User: The target is a cell division protein from Lactobacillaceae, possibly just one domain: MEIVRQGDLIWIDAEPHAGREQGGHNPQKGNIRRPMLVISTSQYYRNTGLIIGMPITHKKYSRIDILIPLEDPKSGINGSVITYQMQNFDFQARHGKIVGKVNHHFIQQILPIAVGAFGIDL
The starting nanobody, numbered sequentially, is: QVQLQESGGGLVQAGGSLRLSCAASGSINENIIMGWYRQAPGKQRELVAVILVVSTRYADSVKGRFTISRDNAKNTVYLQMDSLRPEDTAVYYCNADDLLDPDFDYWGQGTQVTVSS

In silico complex, binder last:
Amino acid sequence: MEIVRQGDLIWIDAEPHAGREQGGHNPQKGNIRRPMLVISTSQYYRNTGLIIGMPITHKKYSRIDILIPLEDPKSGINGSVITYQMQNFDFQARHGKIVGKVNHHFIQQILPIAVGAFGIDL
Amino acid sequence: QVQLQESGGGLVQAGGSLRLSCAASGSINENIIMGWYRQAPGKQRELVAVILVVSTRYADSVKGRFTISRDNAKNTVYLQMDSLRPEDTAVYYCNADDLLDPDFDYWGQGTQVTVSS
Repeated sequence: MEIVRQGDLIWIDAEPHAGREQGGHNPQKGNIRRPMLVISTSQYYRNTGLIIGMPITHKKYSRIDILIPLEDPKSGINGSVITYQMQNFDFQARHGKIVGKVNHHFIQQILPIAVGAFGIDL
Repeated sequence: QVQLQESGGGLVQAGGSLRLSCAASGSINENIIMGWYRQAPGKQRELVAVILVVSTRYADSVKGRFTISRDNAKNTVYLQMDSLRPEDTAVYYCNADDLLDPDFDYWGQGTQVTVSS
């Protein structure tokens, strides 16, 4: 059983699709697959089977502060992390696949943005 | 499917102002970049301004003079154009582009802006 770790780049079923009945999947019609950056820890995954991730668009819009550029030639993922979206997914049920990993410096850039969504309104 | 309708173009003297509007028919959500592009005769279409949620980006040539904004209740994006120059003369196009759906890329028909000296 594969352990999903913080900083993993994954492909995952993002939502149900119109061309497939509930309760299974059809490879010819498939769910929409999206690349994501995992921001949750391996302990969170180990304890829950869930991940929290940010989707990655293939589009590059430089100098938009909520879109952080990401290039990973090994996985072929190339685009921008959508940092204002955090999605909580069941990795196995959504047929997740680990295809790469970002370095620690990139995670240090991303995590403060994610944490900034939480706090106590005063 | 989204349809985009621009309005507010016209003829204005240099130094003047115009406000363009782009009304969207259909749902515009947080994954969608709304933007303005322009095309002058004989030139390629170029980015003017985009807005994603509240974050904005401008072409260097319009920074400080143009302001993009959106009104989510009216499903409308605006381009306030101040200190207009003859070089701003172009057809201005509204665009809606979904960050996660490559097939979601819609354009309006355009509105003419003409700046006389």
How does it sit?

Model: Every structure and outcome here is computed, with nothing measured. The binder's CDR1 meets target Y61, Y84 and Q85. CDR2 lies against the target's R63–L67 stretch and Y84, while CDR3 reaches target R34, T57, K59, Y61, L67 and I82.

User: Which way does L99Y+L100N move binding?

Model: Sharply downward, by prediction, so the start stays. Binder L99 packs against target T57, Y61, L67 and I82, and L100 against R34 and I82. The variant has no reliable pose. Extra bulk at 99 or polarity at 100 could be responsible.

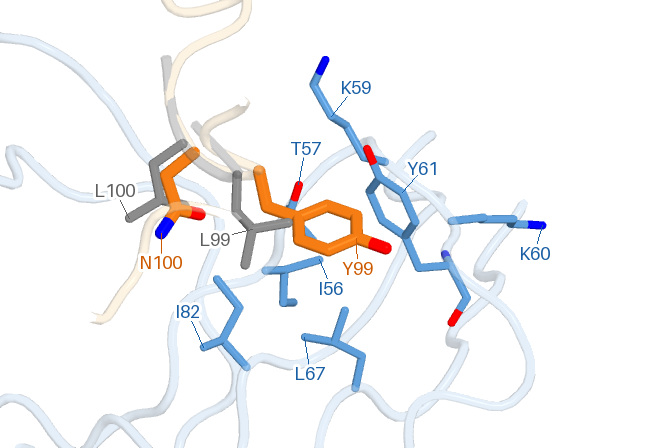
L99Y+L100N overlaid on the earlier pose near target T57, Y61 and I82, with old side chains gray, new ones orange and target residues blue. Only one of the repeated predictions is pictured each time, with dashes for its possible hydrogen bonds; the text follows the consensus of the predictions, so the two can differ.

User: Is D97I predicted to bind more strongly?

Model: No, it appears far weaker and is dropped. In CDR3, D97 forms a salt bridge with target K59 and a hydrogen bond with Y61. Isoleucine can make neither, which may explain why no clear pose emerges.

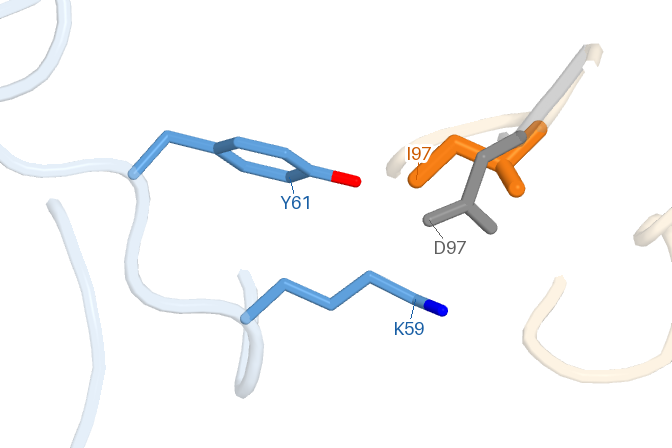
D97I overlaid on the earlier pose by target K59 and Y61.

User: Suppose the design acquires L52W?

Model: Predicted binding falls steeply, so leucine stays. In CDR2, L52 nestles against target I66, L67 and Y84. Tryptophan is also hydrophobic but probably too large, and the variant cannot be placed confidently.

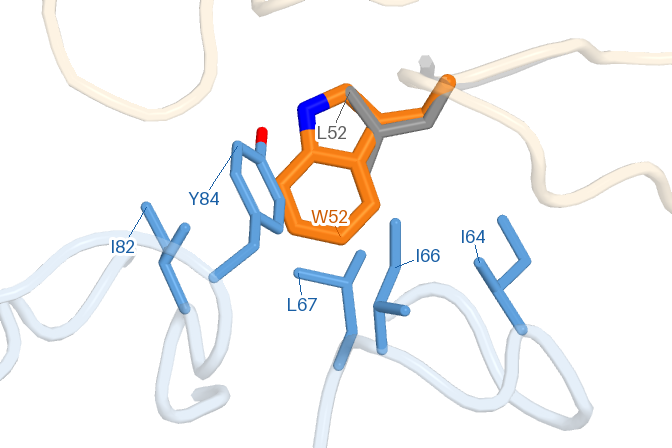
L52W overlaid on the earlier pose by target I66, L67 and Y84.

User: Is E30I enhancing, neutral or detrimental?

Model: Enhancing, by prediction, making this the best design so far. Both residues at this CDR1 position pack on target Y84 and hydrogen-bond to it through their backbone. A nonpolar side chain plausibly suits the ring better. Elsewhere, binder D98 gains a backbone hydrogen bond to target K59, and binder R57 loses touch with target I64.

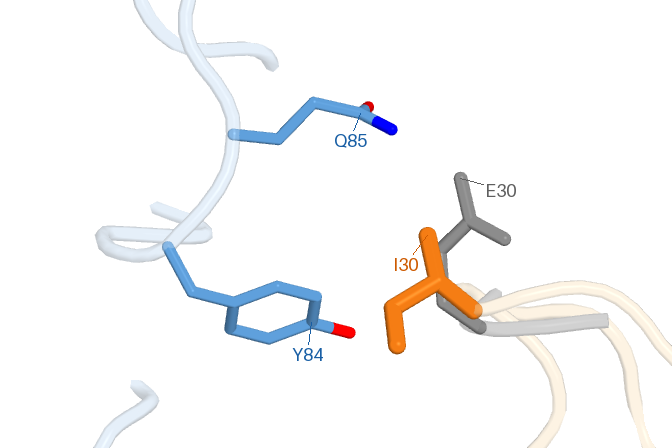
E30I beside target Y84 and Q85.

User: With I30 in place, where does L99V+P102D take binding?

Model: Far downward in the prediction, and neither swap is kept. Binder P102 only grazes target K59, whereas L99 packs extensively. Valine may be too short to replace it, but without a dependable pose the cause stays open.

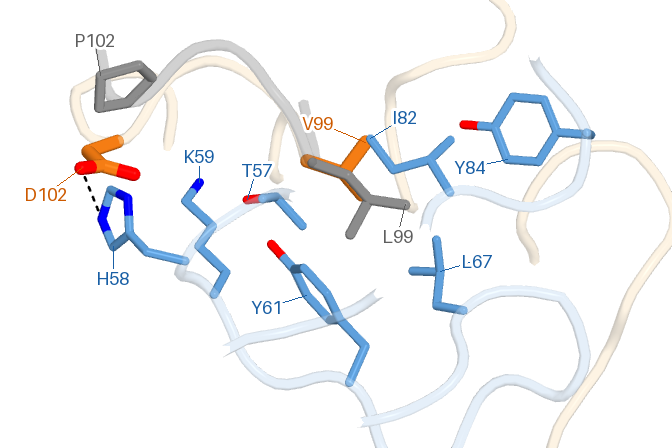
L99V+P102D near target T57, H58, K59 and Y61.

User: Should L52R+D97L+L100E bind more strongly?

Model: No, it is predicted to be far weaker and is discarded. Charges replace the leucines resting on target L67 and I82, and the acid paired with target K59 disappears. Any of these could explain the lack of a settled pose.

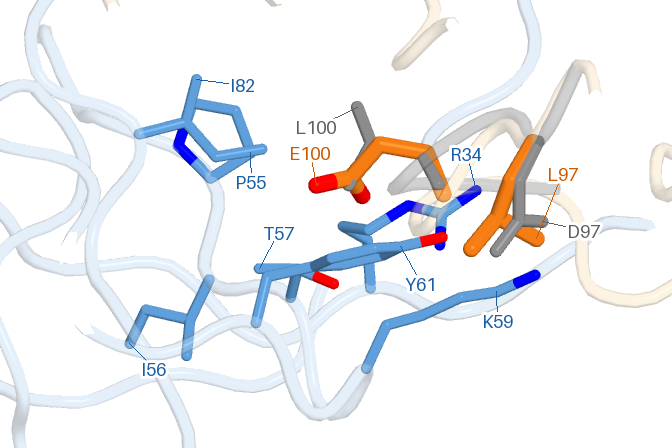
L100E and D97L overlaid on the earlier pose by target R34, K59 and I82.

User: What if the best design so far acquires I33Q+D97F?

Model: Binding most likely drops a long way, so we pass over it. CDR1's I33 packs against target Y61, and binder D97 hydrogen-bonds to the same tyrosine. Changing both may disrupt that grip, and no convincing pose remains.

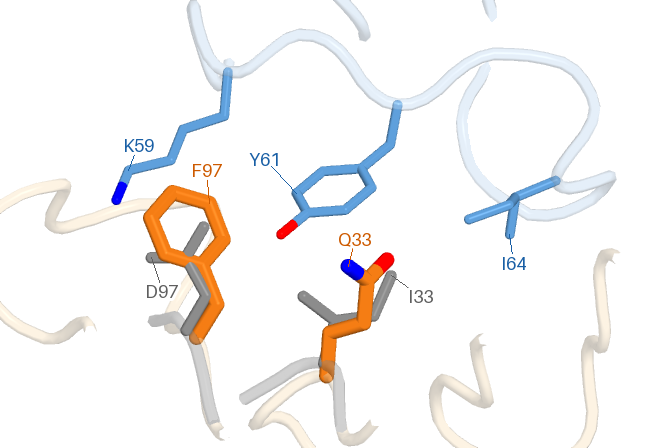
I33Q+D97F overlaid on the earlier pose by target K59 and Y61.

User: How would you classify R57F+D98E+L99N?

Model: Strongly detrimental, by prediction, and not adopted. Binder R57 hydrogen-bonds to target S62's backbone, D98's backbone bonds to target K59, and L99 supplies hydrophobic packing. Polar asparagine at 99 is a suspect, but the pose is uncertain and the swaps are inseparable.

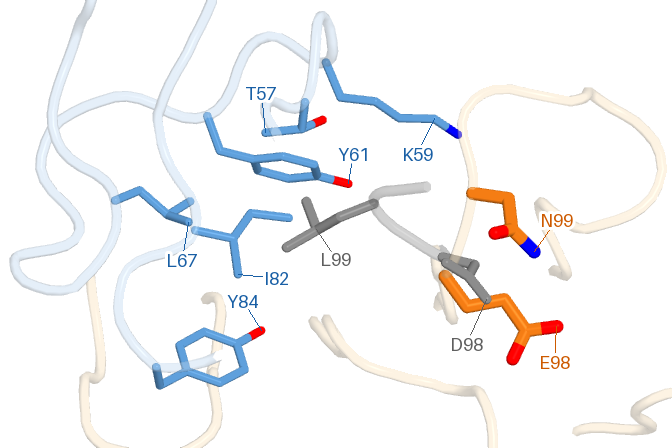
L99N and D98E overlaid on the earlier pose by target T57, K59 and Y61.

User: Which direction does Y58F+L100N go?

Model: Steeply downward in the model, so it is left behind. CDR2's Y58 has no consistent contact, while binder L100 lies against target R34, P55 and I82. Losing that nonpolar contact is the likelier cause, though there is no trustworthy pose to check.

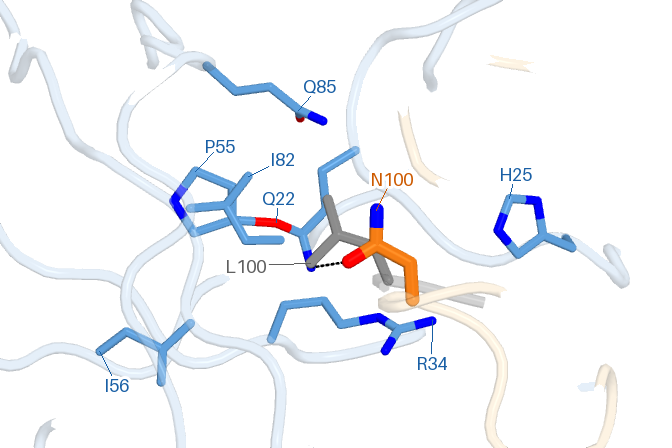
L100N near target R34, P55 and I82.

User: Is N31D+V53T expected to bind more strongly?

Model: No, much more weakly, with no firm pose, and it is set aside. Binder N31 hydrogen-bonds to target Q85, and V53 packs on target I66 and Y84. Both swaps preserve shape, so the added charge or hydroxyl may be at fault.

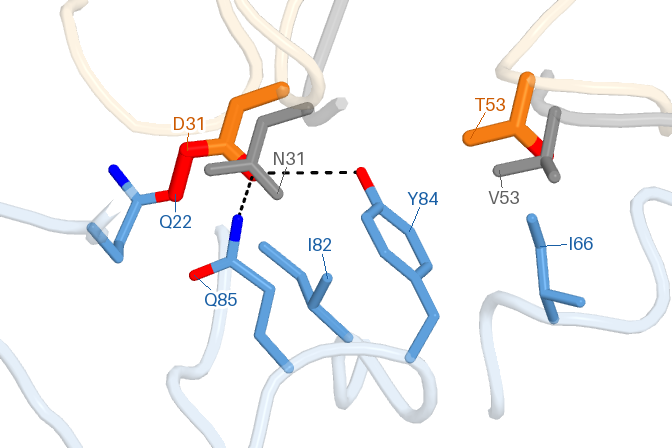
N31D+V53T near target I66, Y84 and Q85.

User: Suppose CDR2 takes L52E+T56Y+R57L?

Model: Predicted binding plunges, so nothing carries forward. Binder T56 only brushes target R63, but R57 bonds to target S62 and L52 sits among hydrophobic residues. Burying glutamate there could be costly, although the variant lacks a reliable pose.

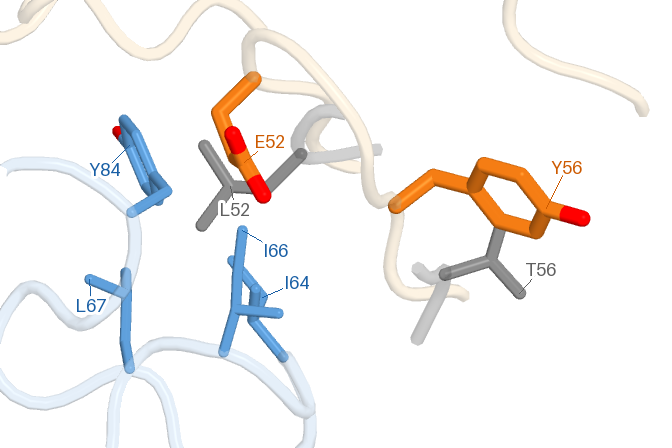
L52E and T56Y near target I64, I66, L67 and Y84.

User: How does L100H rate?

Model: Detrimental, by prediction, so leucine stays. Its packing on target R34, P55 and I82 fades to glancing contact, and the backbone hydrogen bond to R34 goes. Binder V50 gains contact with target I64, but the flat, more polar histidine seems a poor fit.

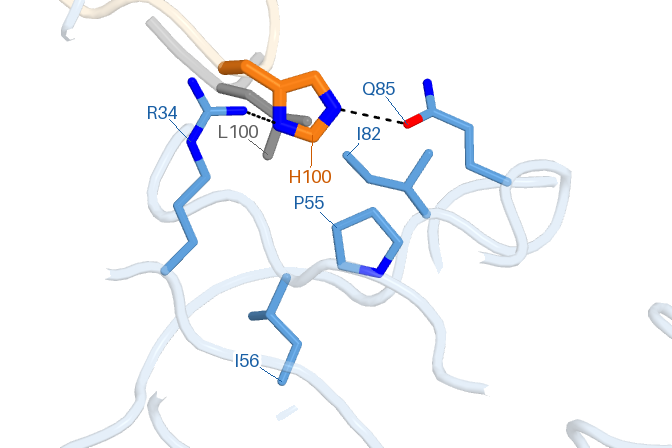
L100H near target R34, P55 and I82.

User: Which way does P102D+D105N shift binding?

Model: Upward, by prediction, giving a new best design so far. Where proline grazed target K59, binder D102 hydrogen-bonds to target H58. Position 105 has no steady contact before or after. The new bond may explain the gain, and it casts suspicion on L99V in the earlier step with P102D.

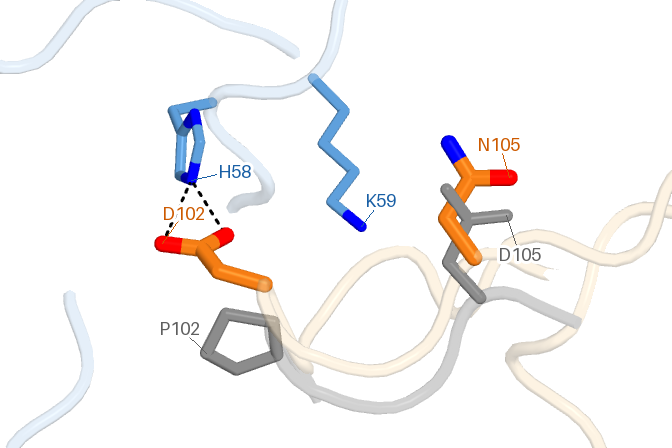
P102D+D105N near target H58 and K59.

User: On that design, does I33V+V54R+R57D look stronger?

Model: Yes, it is predicted to bind more strongly, and all three swaps carry forward. Binder R57 sat beside target R63, like charge against like. D57 gives up the hydrogen bonds to target S62 but forms a salt bridge with R63. Binder V33 still packs on target Y61, and position 54 makes no lasting contact. The charge reversal is a plausible cause, though never tested alone.

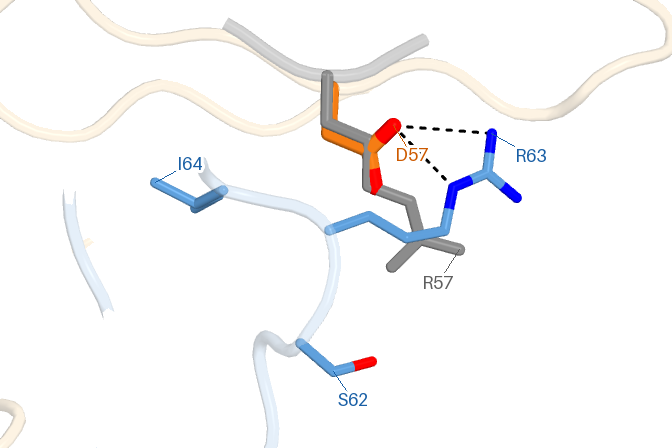
R57D beside target S62, R63 and I64.

User: What if it then acquires N29W+N95V+D97E?

Model: Binding most likely declines, so these are not kept. Binder 29 goes from skimming target G23 to packing on R20, and 95 stays out of steady contact. E97 preserves the bonds to target K59 and Y61. These contacts don't explain the loss.

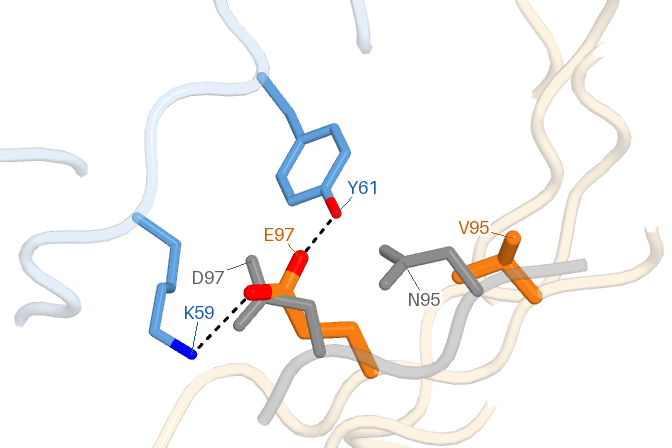
D97E and N95V with target K59 and Y61.

User: How would you class D97Y+L99I+D101S?

Model: Severely detrimental in the prediction, and dropped. The acid facing target K59 goes, binder L99 changes its branching, and D101, which rests on target G24, shrinks. No clear pose emerges, as in every step that removes the charge at 97.

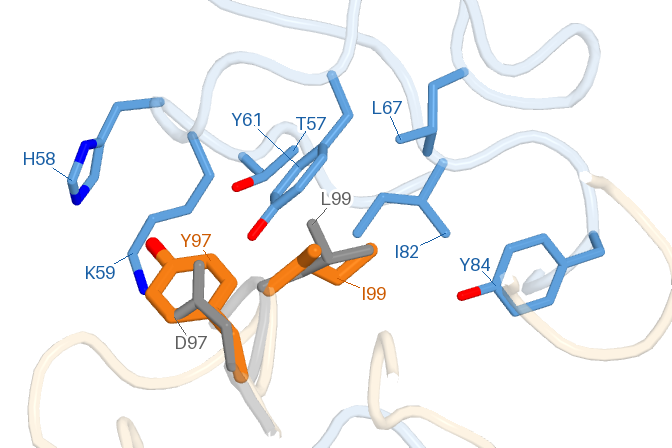
L99I and D97Y overlaid on the earlier pose by target T57, K59 and Y61.

User: Where does N29G+F104Y move binding?

Model: Predicted binding is about level, so the best design so far stands. Binder 29 loses a faint touch on target G23, and Y104 gains one on target K59. Both positions seem peripheral.

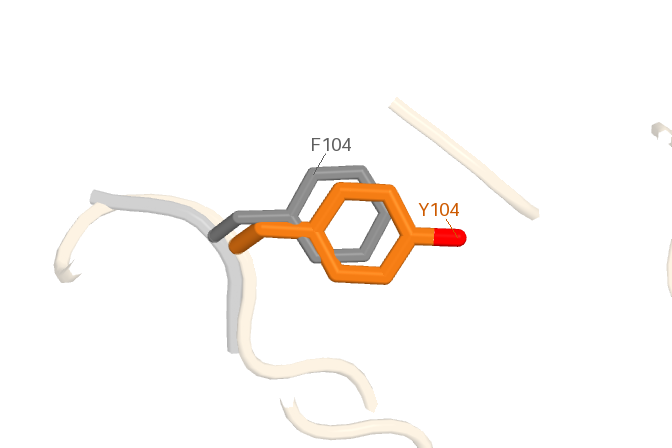
F104Y, with no target residue near enough to draw.

User: Which design comes out best overall?

Model: The one carrying E30I+I33V+V54R+R57D+P102D+D105N. It is predicted to bind far better than the start, with moderate confidence in its interface: QVQLQESGGGLVQAGGSLRLSCAASGSININIVMGWYRQAPGKQRELVAVILVRSTDYADSVKGRFTISRDNAKNTVYLQMDSLRPEDTAVYYCNADDLLDDDFNYWGQGTQVTVSS

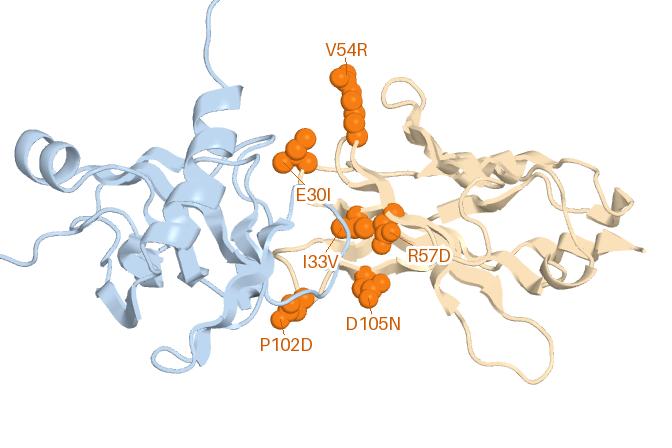
The final complex, with target pale blue, binder pale orange and changed side chains as orange spheres.

User: What does this target want from a binder?

Model: The predictions favor a hydrophobic core with acids around it. Keep binder L52, L99 and L100 against the surface formed by target P55, Y61, I66, L67, I82 and Y84, although L99 is never swapped alone. Isoleucine suits binder 30 beside target Y84, with N31 bonding to target Q85 and V53 packing nearby. Aspartate is favored at binder 97 for target K59 and Y61, and probably at 57 for target R63 and 102 for target H58. Avoid bulky or polar replacements for the core leucines, and avoid removing the charge at 97.